Client: Which surface of the target, a thioesterase family protein from a Bacteroidales bacterium, does this 79-residue minibinder cover?

Target: MKPSLTIDLHLEKKIKSEAKHSAMSYGSGLVDVFSTPAMVAHMEQTCNELLLEHMEETETSVGIEICVKHVKATPIGDYITCKAKITEIVKNKITFSVESYDSKGKIGEGIHKRAIINKELFLQGLKN

Starting binder: GSLAEKYSEEELREKGENFFKLFEQMDGDTDFFARHGNPNAQRLAELVKANPERFRAMLEGDLEADPEIAEAFEAFFGQ

The two are predicted to dock like this:
């Protein structure tokens, strides 16, 4: 972990919702809207990208908790912005607040936790 | 088959040592092993958490010294 890893670091990541993000593509629904799994993936990607400049090359992060609400439907074709902020650092455990927005306002929010770990130990410790 | 048919003793000790190092880095969080491994990884991690010194001694000595740990070890690494 680099010394630049501090509380209140933040990142925004904007994507265009596409067919691959739809509830139909994930099998989680019958309507063509931005799915909850896609929102979660975008939130995790945003948190991981925030950490990239603050980790050593021998390190990686893994998700250990995601607890979010998806409160509004978004039509495919609209833009999604995730706002991630580091709210707590305890040892190698990083807590983020995450919020997602479409063109009309907030569509989801919650908490994500990641662990920064040694990349080689992770692969070797869980490899069969 | 048996793990001994698949791996040398040195390879099995290395697999166990890497598992233990990761267990320590995760502060003994056995749910981590379920999420990123499988139920067999969680079971092995639970046994390691109950007696870490016994697991380490097994790795340095007789890999079959504790039958319950040996069974969990084979269940996870023998998949």
């Amino acid at each position: 972990m680099k010394p630049s890893l501090t509380i209140d670091l933040h990142l925004e990541k904007k994507i265009k919702s596409e067919a691959k993000h739809s509830a139909m593509s994930y099998g989680s629904g019958l309507v063509d809207v931005f799915s909850t799994p896609a929102m979660v993936a975008h939130m995790e990607q945003t948190c991981n990208e925030l950490l990239l400049e603050h980790m050593e090359e021998t390190e990686t992060s893994v998700g250990i908790e995601i607890c979010v609400k998806h409160v509004k439907a978004t039509p495919i074709g609209d833009y999604i912005t995730c706002k991630a902020k580091i709210t707590e650092i305890v040892k190698n455990k990083i807590t983020f607040s995450v919020e997602s927005y479409d063109s009309k306002g907030k569509i989801g929010e919650g908490i994500h936790k990641r662990a920064i770990i040694n990349k080689e130990l992770f692969l070797q410790g869980l490899k069969n | 088959g048996s793990l001994a048919e698949k791996y040398s003793e040195e390879e099995l000790r290395e697999k166990g040592e890497n598992f233990f190092k990761l267990f320590e880095q995760m502060d003994g969080d056995t749910d981590f092993f379920a999420r990123h491994g499988n139920p067999n990884a969680q079971r092995l991690a639970e046994l390691v958490k109950a007696n870490p010194e016994r697991f380490r001694a097994m790795l340095e000595g007789d890999l079959e010294a504790d039958p319950e740990i040996a069974e969990a070890f084979e269940a996870f690494f023998g998949q």

Consultant: It covers the largely hydrophobic face of the C-terminal helix, plus neighbouring strands and loops. All structures and outcomes here are computed predictions, not measurements. Each trial mutates the best design so far, called the parent.

Client: What does H36Y do in binder helix 3?

Consultant: The modelled interface improves greatly, making this the parent. Histidine touches target Phe122; tyrosine also reaches target Val62 and Gly63, hydrogen-bonding to the glycine's backbone. It probably anchors the binder across both helix and strand. Other contacts shift, including the loss of binder Asp27's salt bridge to target Lys93.

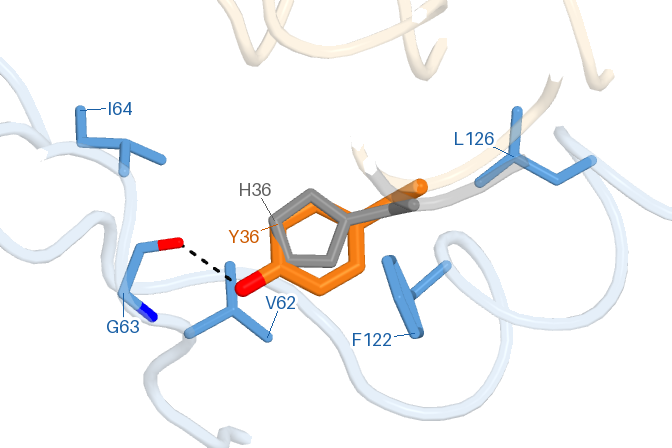
H36Y, with the old side chain gray, the new one orange, and target residues including Val62, Gly63 and Phe122 blue. The close-ups each come from a single predicted structure, whose polar contacts are dashed; the discussion ignores those that don't recur across predictions.

Client: And R35Q, next door?

Consultant: It is expected to be a stronger binder and is carried forward. Glutamine keeps arginine's hydrogen bond to the target's Gly63 backbone but stops touching Ile64, while binder Asp29 meets target Lys93. A shorter, neutral donor may suit this strand better.

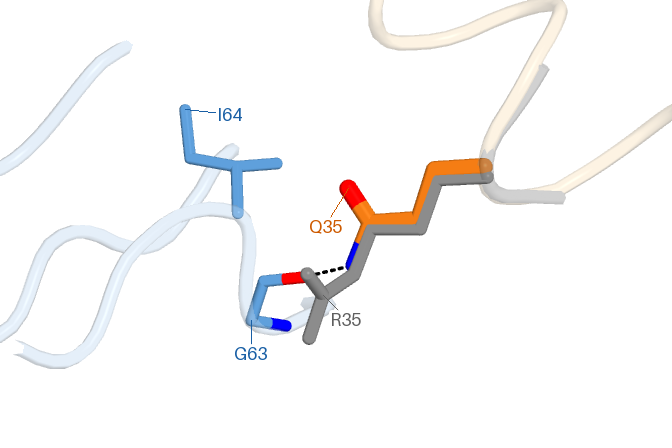
R35Q beside target Gly63 and Ile64.

Client: What about Q25V in helix 2?

Consultant: The modelled interface improves, so valine joins the parent. Glutamine hydrogen-bonds with target Asn92 and Asn118 and touches Ile117 and Leu121; valine keeps only Leu121. However, binder Met26 and Phe32 now reach target Ile117, suggesting that hydrophobic packing outweighs the lost bonds.

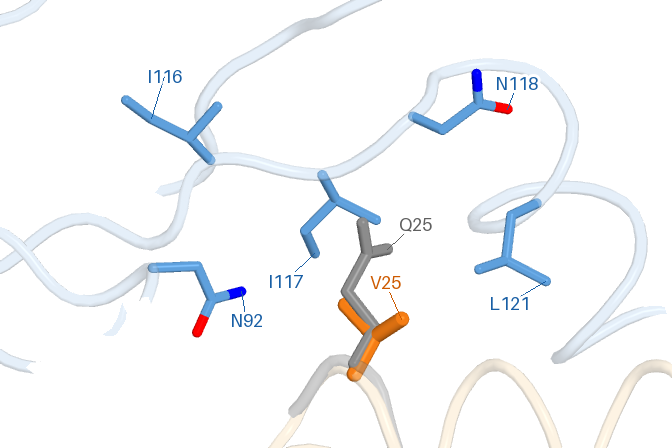
Q25V near target Asn92, Ile117, Asn118 and Leu121.

Client: How does K6T fare in helix 1?

Consultant: The modelled interface is essentially unchanged, and the parent stays. Neither residue makes lasting contact with the target.

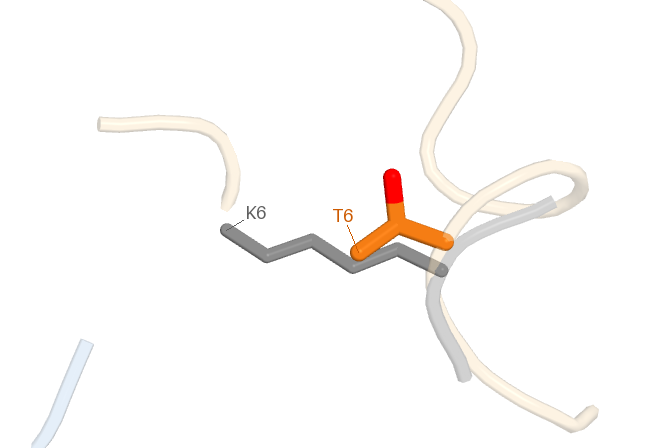
K6T, with no target residue near enough to draw.

Client: What happens with L22A in helix 2?

Consultant: This is expected to be a much weaker binder. Leucine nestles among target Leu121, Phe122, Gly125 and Leu126, whereas alanine touches Asn118 in a different binding arrangement. Alanine is probably too short to fill the space beside that glycine.

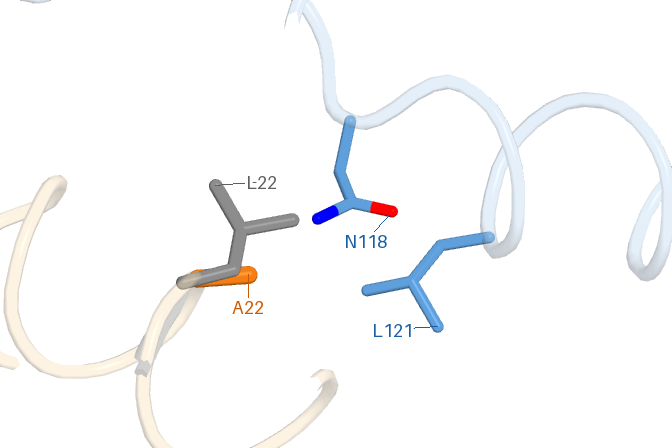
L22A near target Asn118 and Leu121, with the old binder overlaid on the new pose.

Client: And F20L, in the same helix?

Consultant: The modelled interface deteriorates sharply. Binder Phe20 has no persistent target contact, yet the variant cannot be placed reliably. Contacts don't explain this; perhaps the ring supports the binder's own fold.

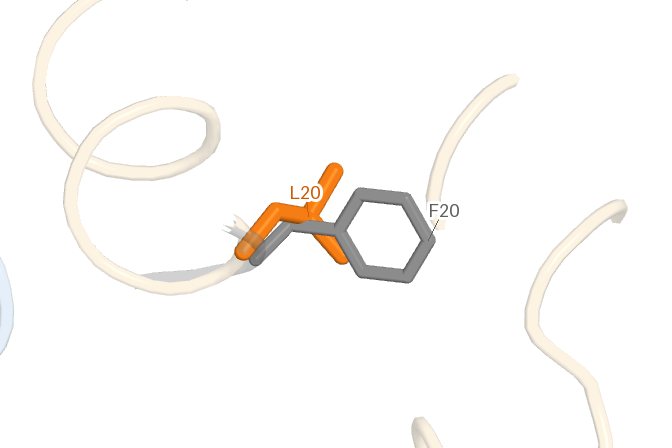
F20L overlaid on the parent's pose, with no target residue near enough to draw.

Client: What does the charge reversal K15D do, earlier in helix 2?

Consultant: A weaker binder is expected. Lysine grazes target Lys127 and Asn128, while aspartate holds no contact. Binder Phe32 and Phe77 gain contacts with target Leu126 and Lys127 respectively, so the cause is unclear.

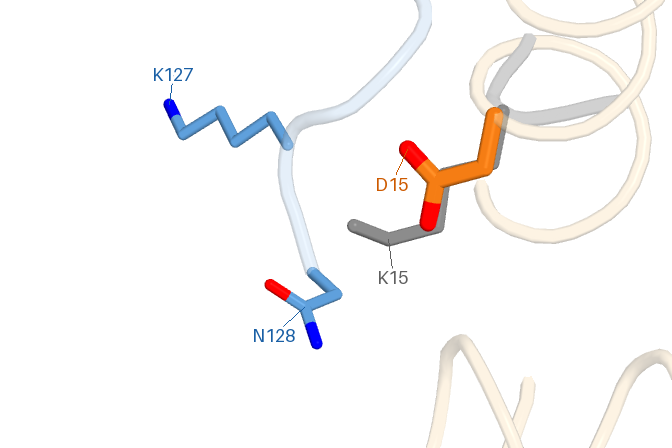
K15D near target Lys127 and Asn128.

Client: How about K21Q, further along?

Consultant: The modelled interface deteriorates greatly. Lysine lies against target Leu121, and with glutamine no dependable arrangement emerges. Lysine's long hydrocarbon stem may cover that leucine better than an amide can.

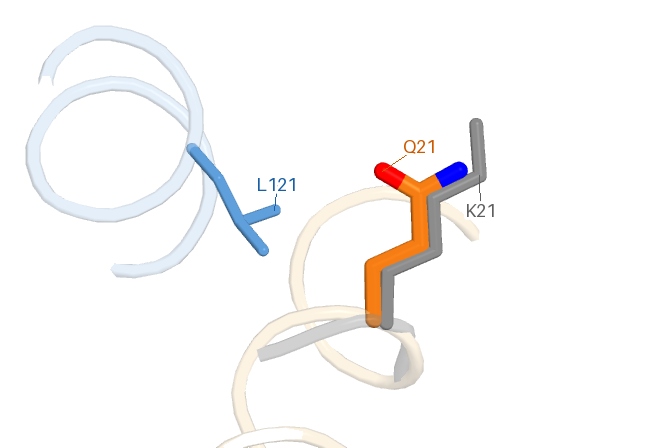
K21Q overlaid on the parent's pose, beside target Leu121.

Client: What comes of Q35W in helix 3?

Consultant: It is expected to be a weaker binder. Tryptophan rests on target Ile64 but loses glutamine's hydrogen bond to the Gly63 backbone. The added packing, including binder Phe32 on target Leu126, apparently fails to compensate.

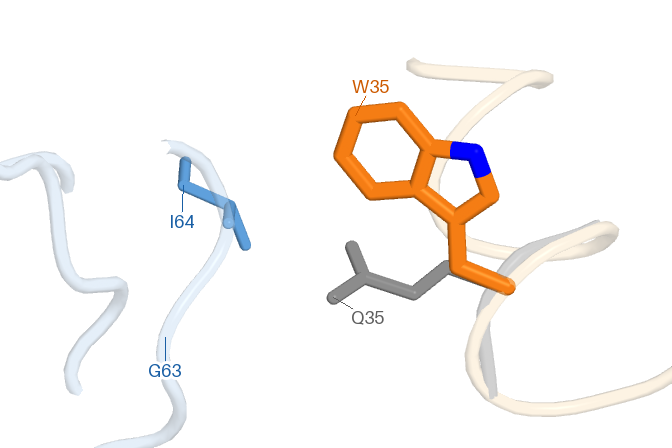
Q35W beside target Gly63 and Ile64.

Client: And F76D, over in helix 6?

Consultant: Here the modelled interface deteriorates severely. Phenylalanine covers target Leu126 and Asn128, and its backbone hydrogen-bonds to the latter. Aspartate only brushes Asn128, and binder Gln79 loses its bond to that residue too. A small charged group is probably poor cover for leucine.

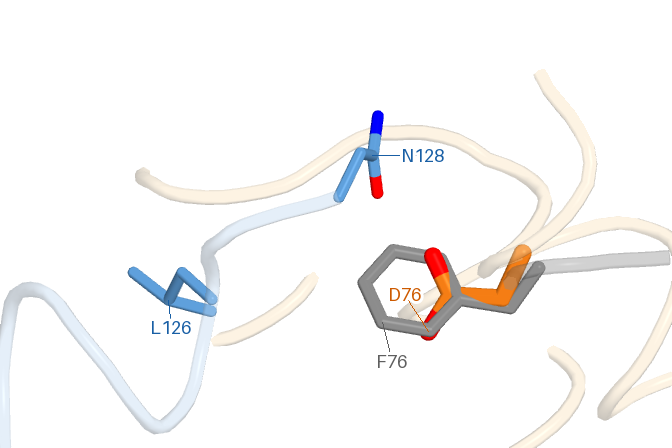
F76D beside target Leu126 and Asn128.

Client: What is the prediction for F32L in helix 3?

Consultant: A far weaker binder is expected. Phenylalanine spans target Ile117 and Phe122, while the leucine variant has no trustworthy placement. Hydrophobicity alone seems insufficient without the ring's reach or flat shape.

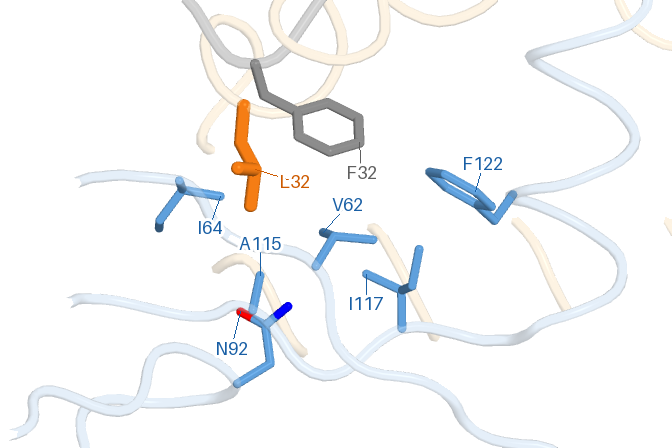
F32L among target residues including Val62, Ile117 and Phe122.

Client: How does F19T do in helix 2?

Consultant: The modelled interface deteriorates badly. Phenylalanine only skims target Gly125, yet threonine leaves the binder's position uncertain. So light a contact hardly explains this; the ring may help hold the binder's helices together.

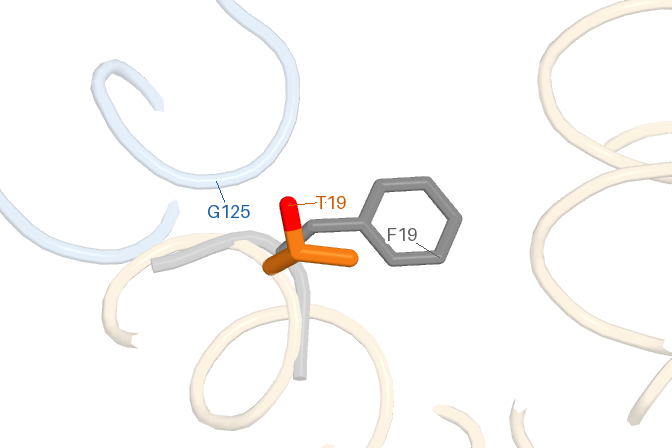
F19T overlaid on the parent's pose, near target Gly125.

Client: What about Y36S in helix 3?

Consultant: That is expected to be a much weaker binder. Serine touches target Leu126 but gives up tyrosine's packing against Val62, Gly63 and Phe122, along with the backbone hydrogen bond. Its hydroxyl presumably cannot reach the strand.

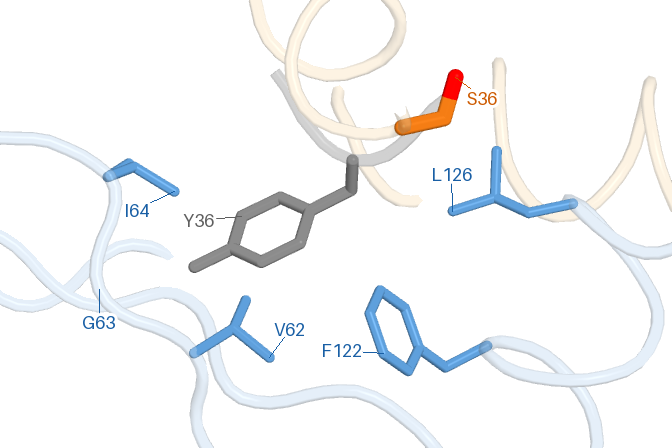
Y36S near target Val62, Gly63, Phe122 and Leu126.

Client: And its neighbour, G37V?

Consultant: The modelled interface deteriorates steeply. Glycine just reaches target Leu126, and the valine variant finds no reliable fit. A branched side chain might crowd this spot or strain the binder's backbone.

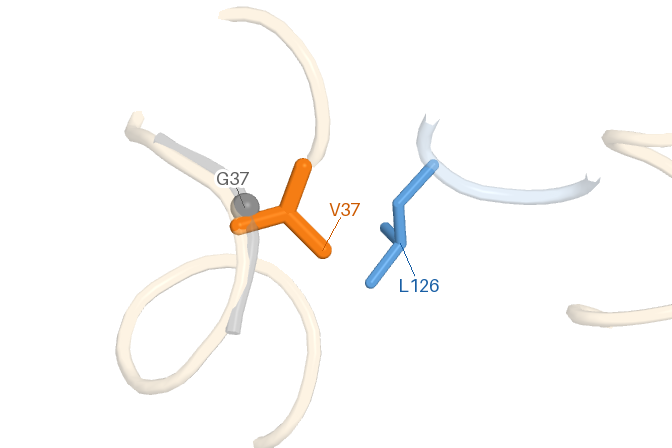
G37V overlaid on the parent's pose, near target Leu126.

Client: What does Y36F do?

Consultant: It is expected to be a weaker binder, though the drop is smaller than with serine. Phenylalanine retains target Val62 and Phe122 but loses the contact and hydrogen bond with Gly63. Together, these trials suggest that tyrosine's ring and hydroxyl both contribute.

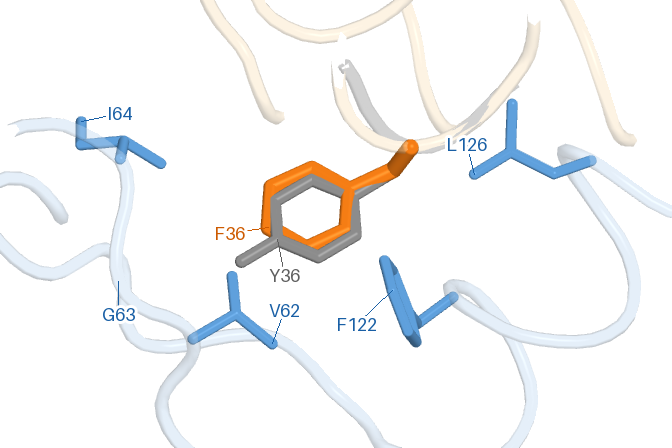
Y36F beside target Val62, Gly63 and Phe122.

Client: How does L22G fare in helix 2?

Consultant: The modelled interface deteriorates drastically. Glycine removes the side chain that meets target Leu121, Phe122, Gly125 and Leu126, and no convincing arrangement remains. As with alanine, lost hydrophobic bulk is the likely cause; glycine may also loosen the helix.

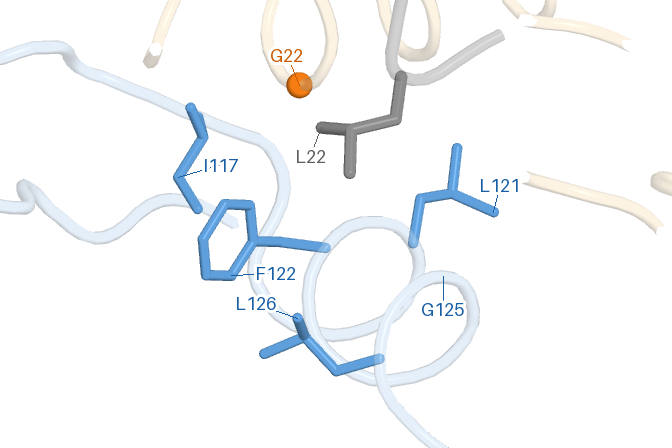
L22G near target Leu121, Phe122, Gly125 and Leu126.

Client: And N18S, a turn earlier?

Consultant: A much weaker binder is expected. Asparagine lies against target Gln124, while the serine variant cannot be positioned with confidence. Serine may be too short, although that contact hardly explains so large an effect.

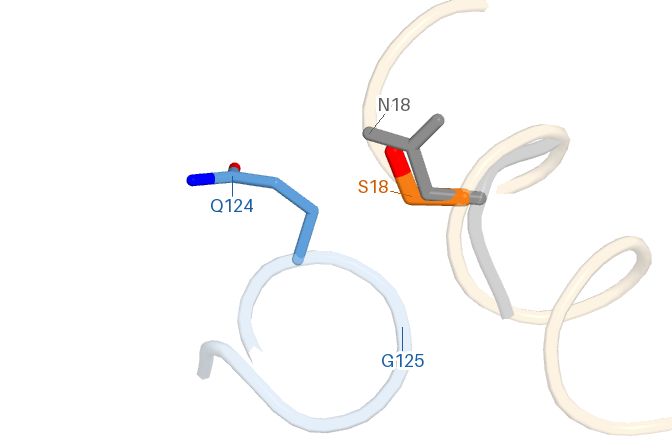
N18S overlaid on the parent's pose, near target Gln124 and Gly125.

Client: Which design comes out best overall?

Consultant: The one carrying H36Y, R35Q and Q25V. Its interface is confidently modelled, and it is expected to be a far stronger binder than the starting design.

Final binder: GSLAEKYSEEELREKGENFFKLFEVMDGDTDFFAQYGNPNAQRLAELVKANPERFRAMLEGDLEADPEIAEAFEAFFGQ

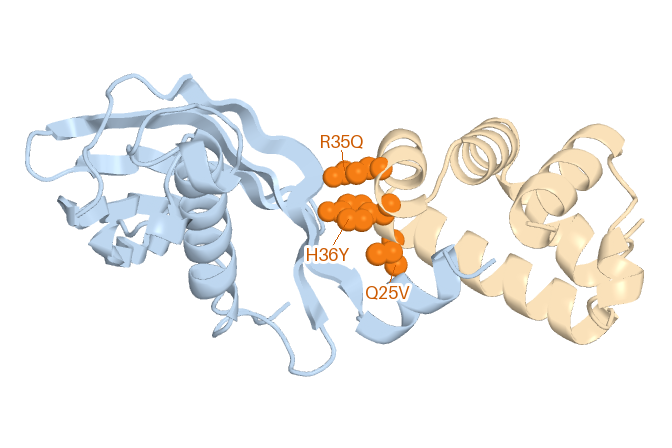
The final complex, with the target pale blue, the binder pale orange, and the H36Y, R35Q and Q25V side chains as orange spheres.

Client: So what does this target want from a binder?

Consultant: The predictions favor hydrophobic cover for its terminal helix: binder Leu22 amid target Leu121, Phe122, Gly125 and Leu126, binder Lys21 and Val25 on target Leu121, and the rings of binder Phe32 and Phe76 on target Phe122 and Leu126 respectively. They also favor hydrogen bonds from binder Gln35 and Tyr36 to the target's Gly63 backbone.

Keep binder Lys15, Asn18, Phe19, Phe20 and Gly37, despite their modest or absent contacts. Avoid shrinking the hydrophobic anchors, putting an acidic residue at binder position 76, or trading the hydrogen bonds to target Gly63 for packing alone.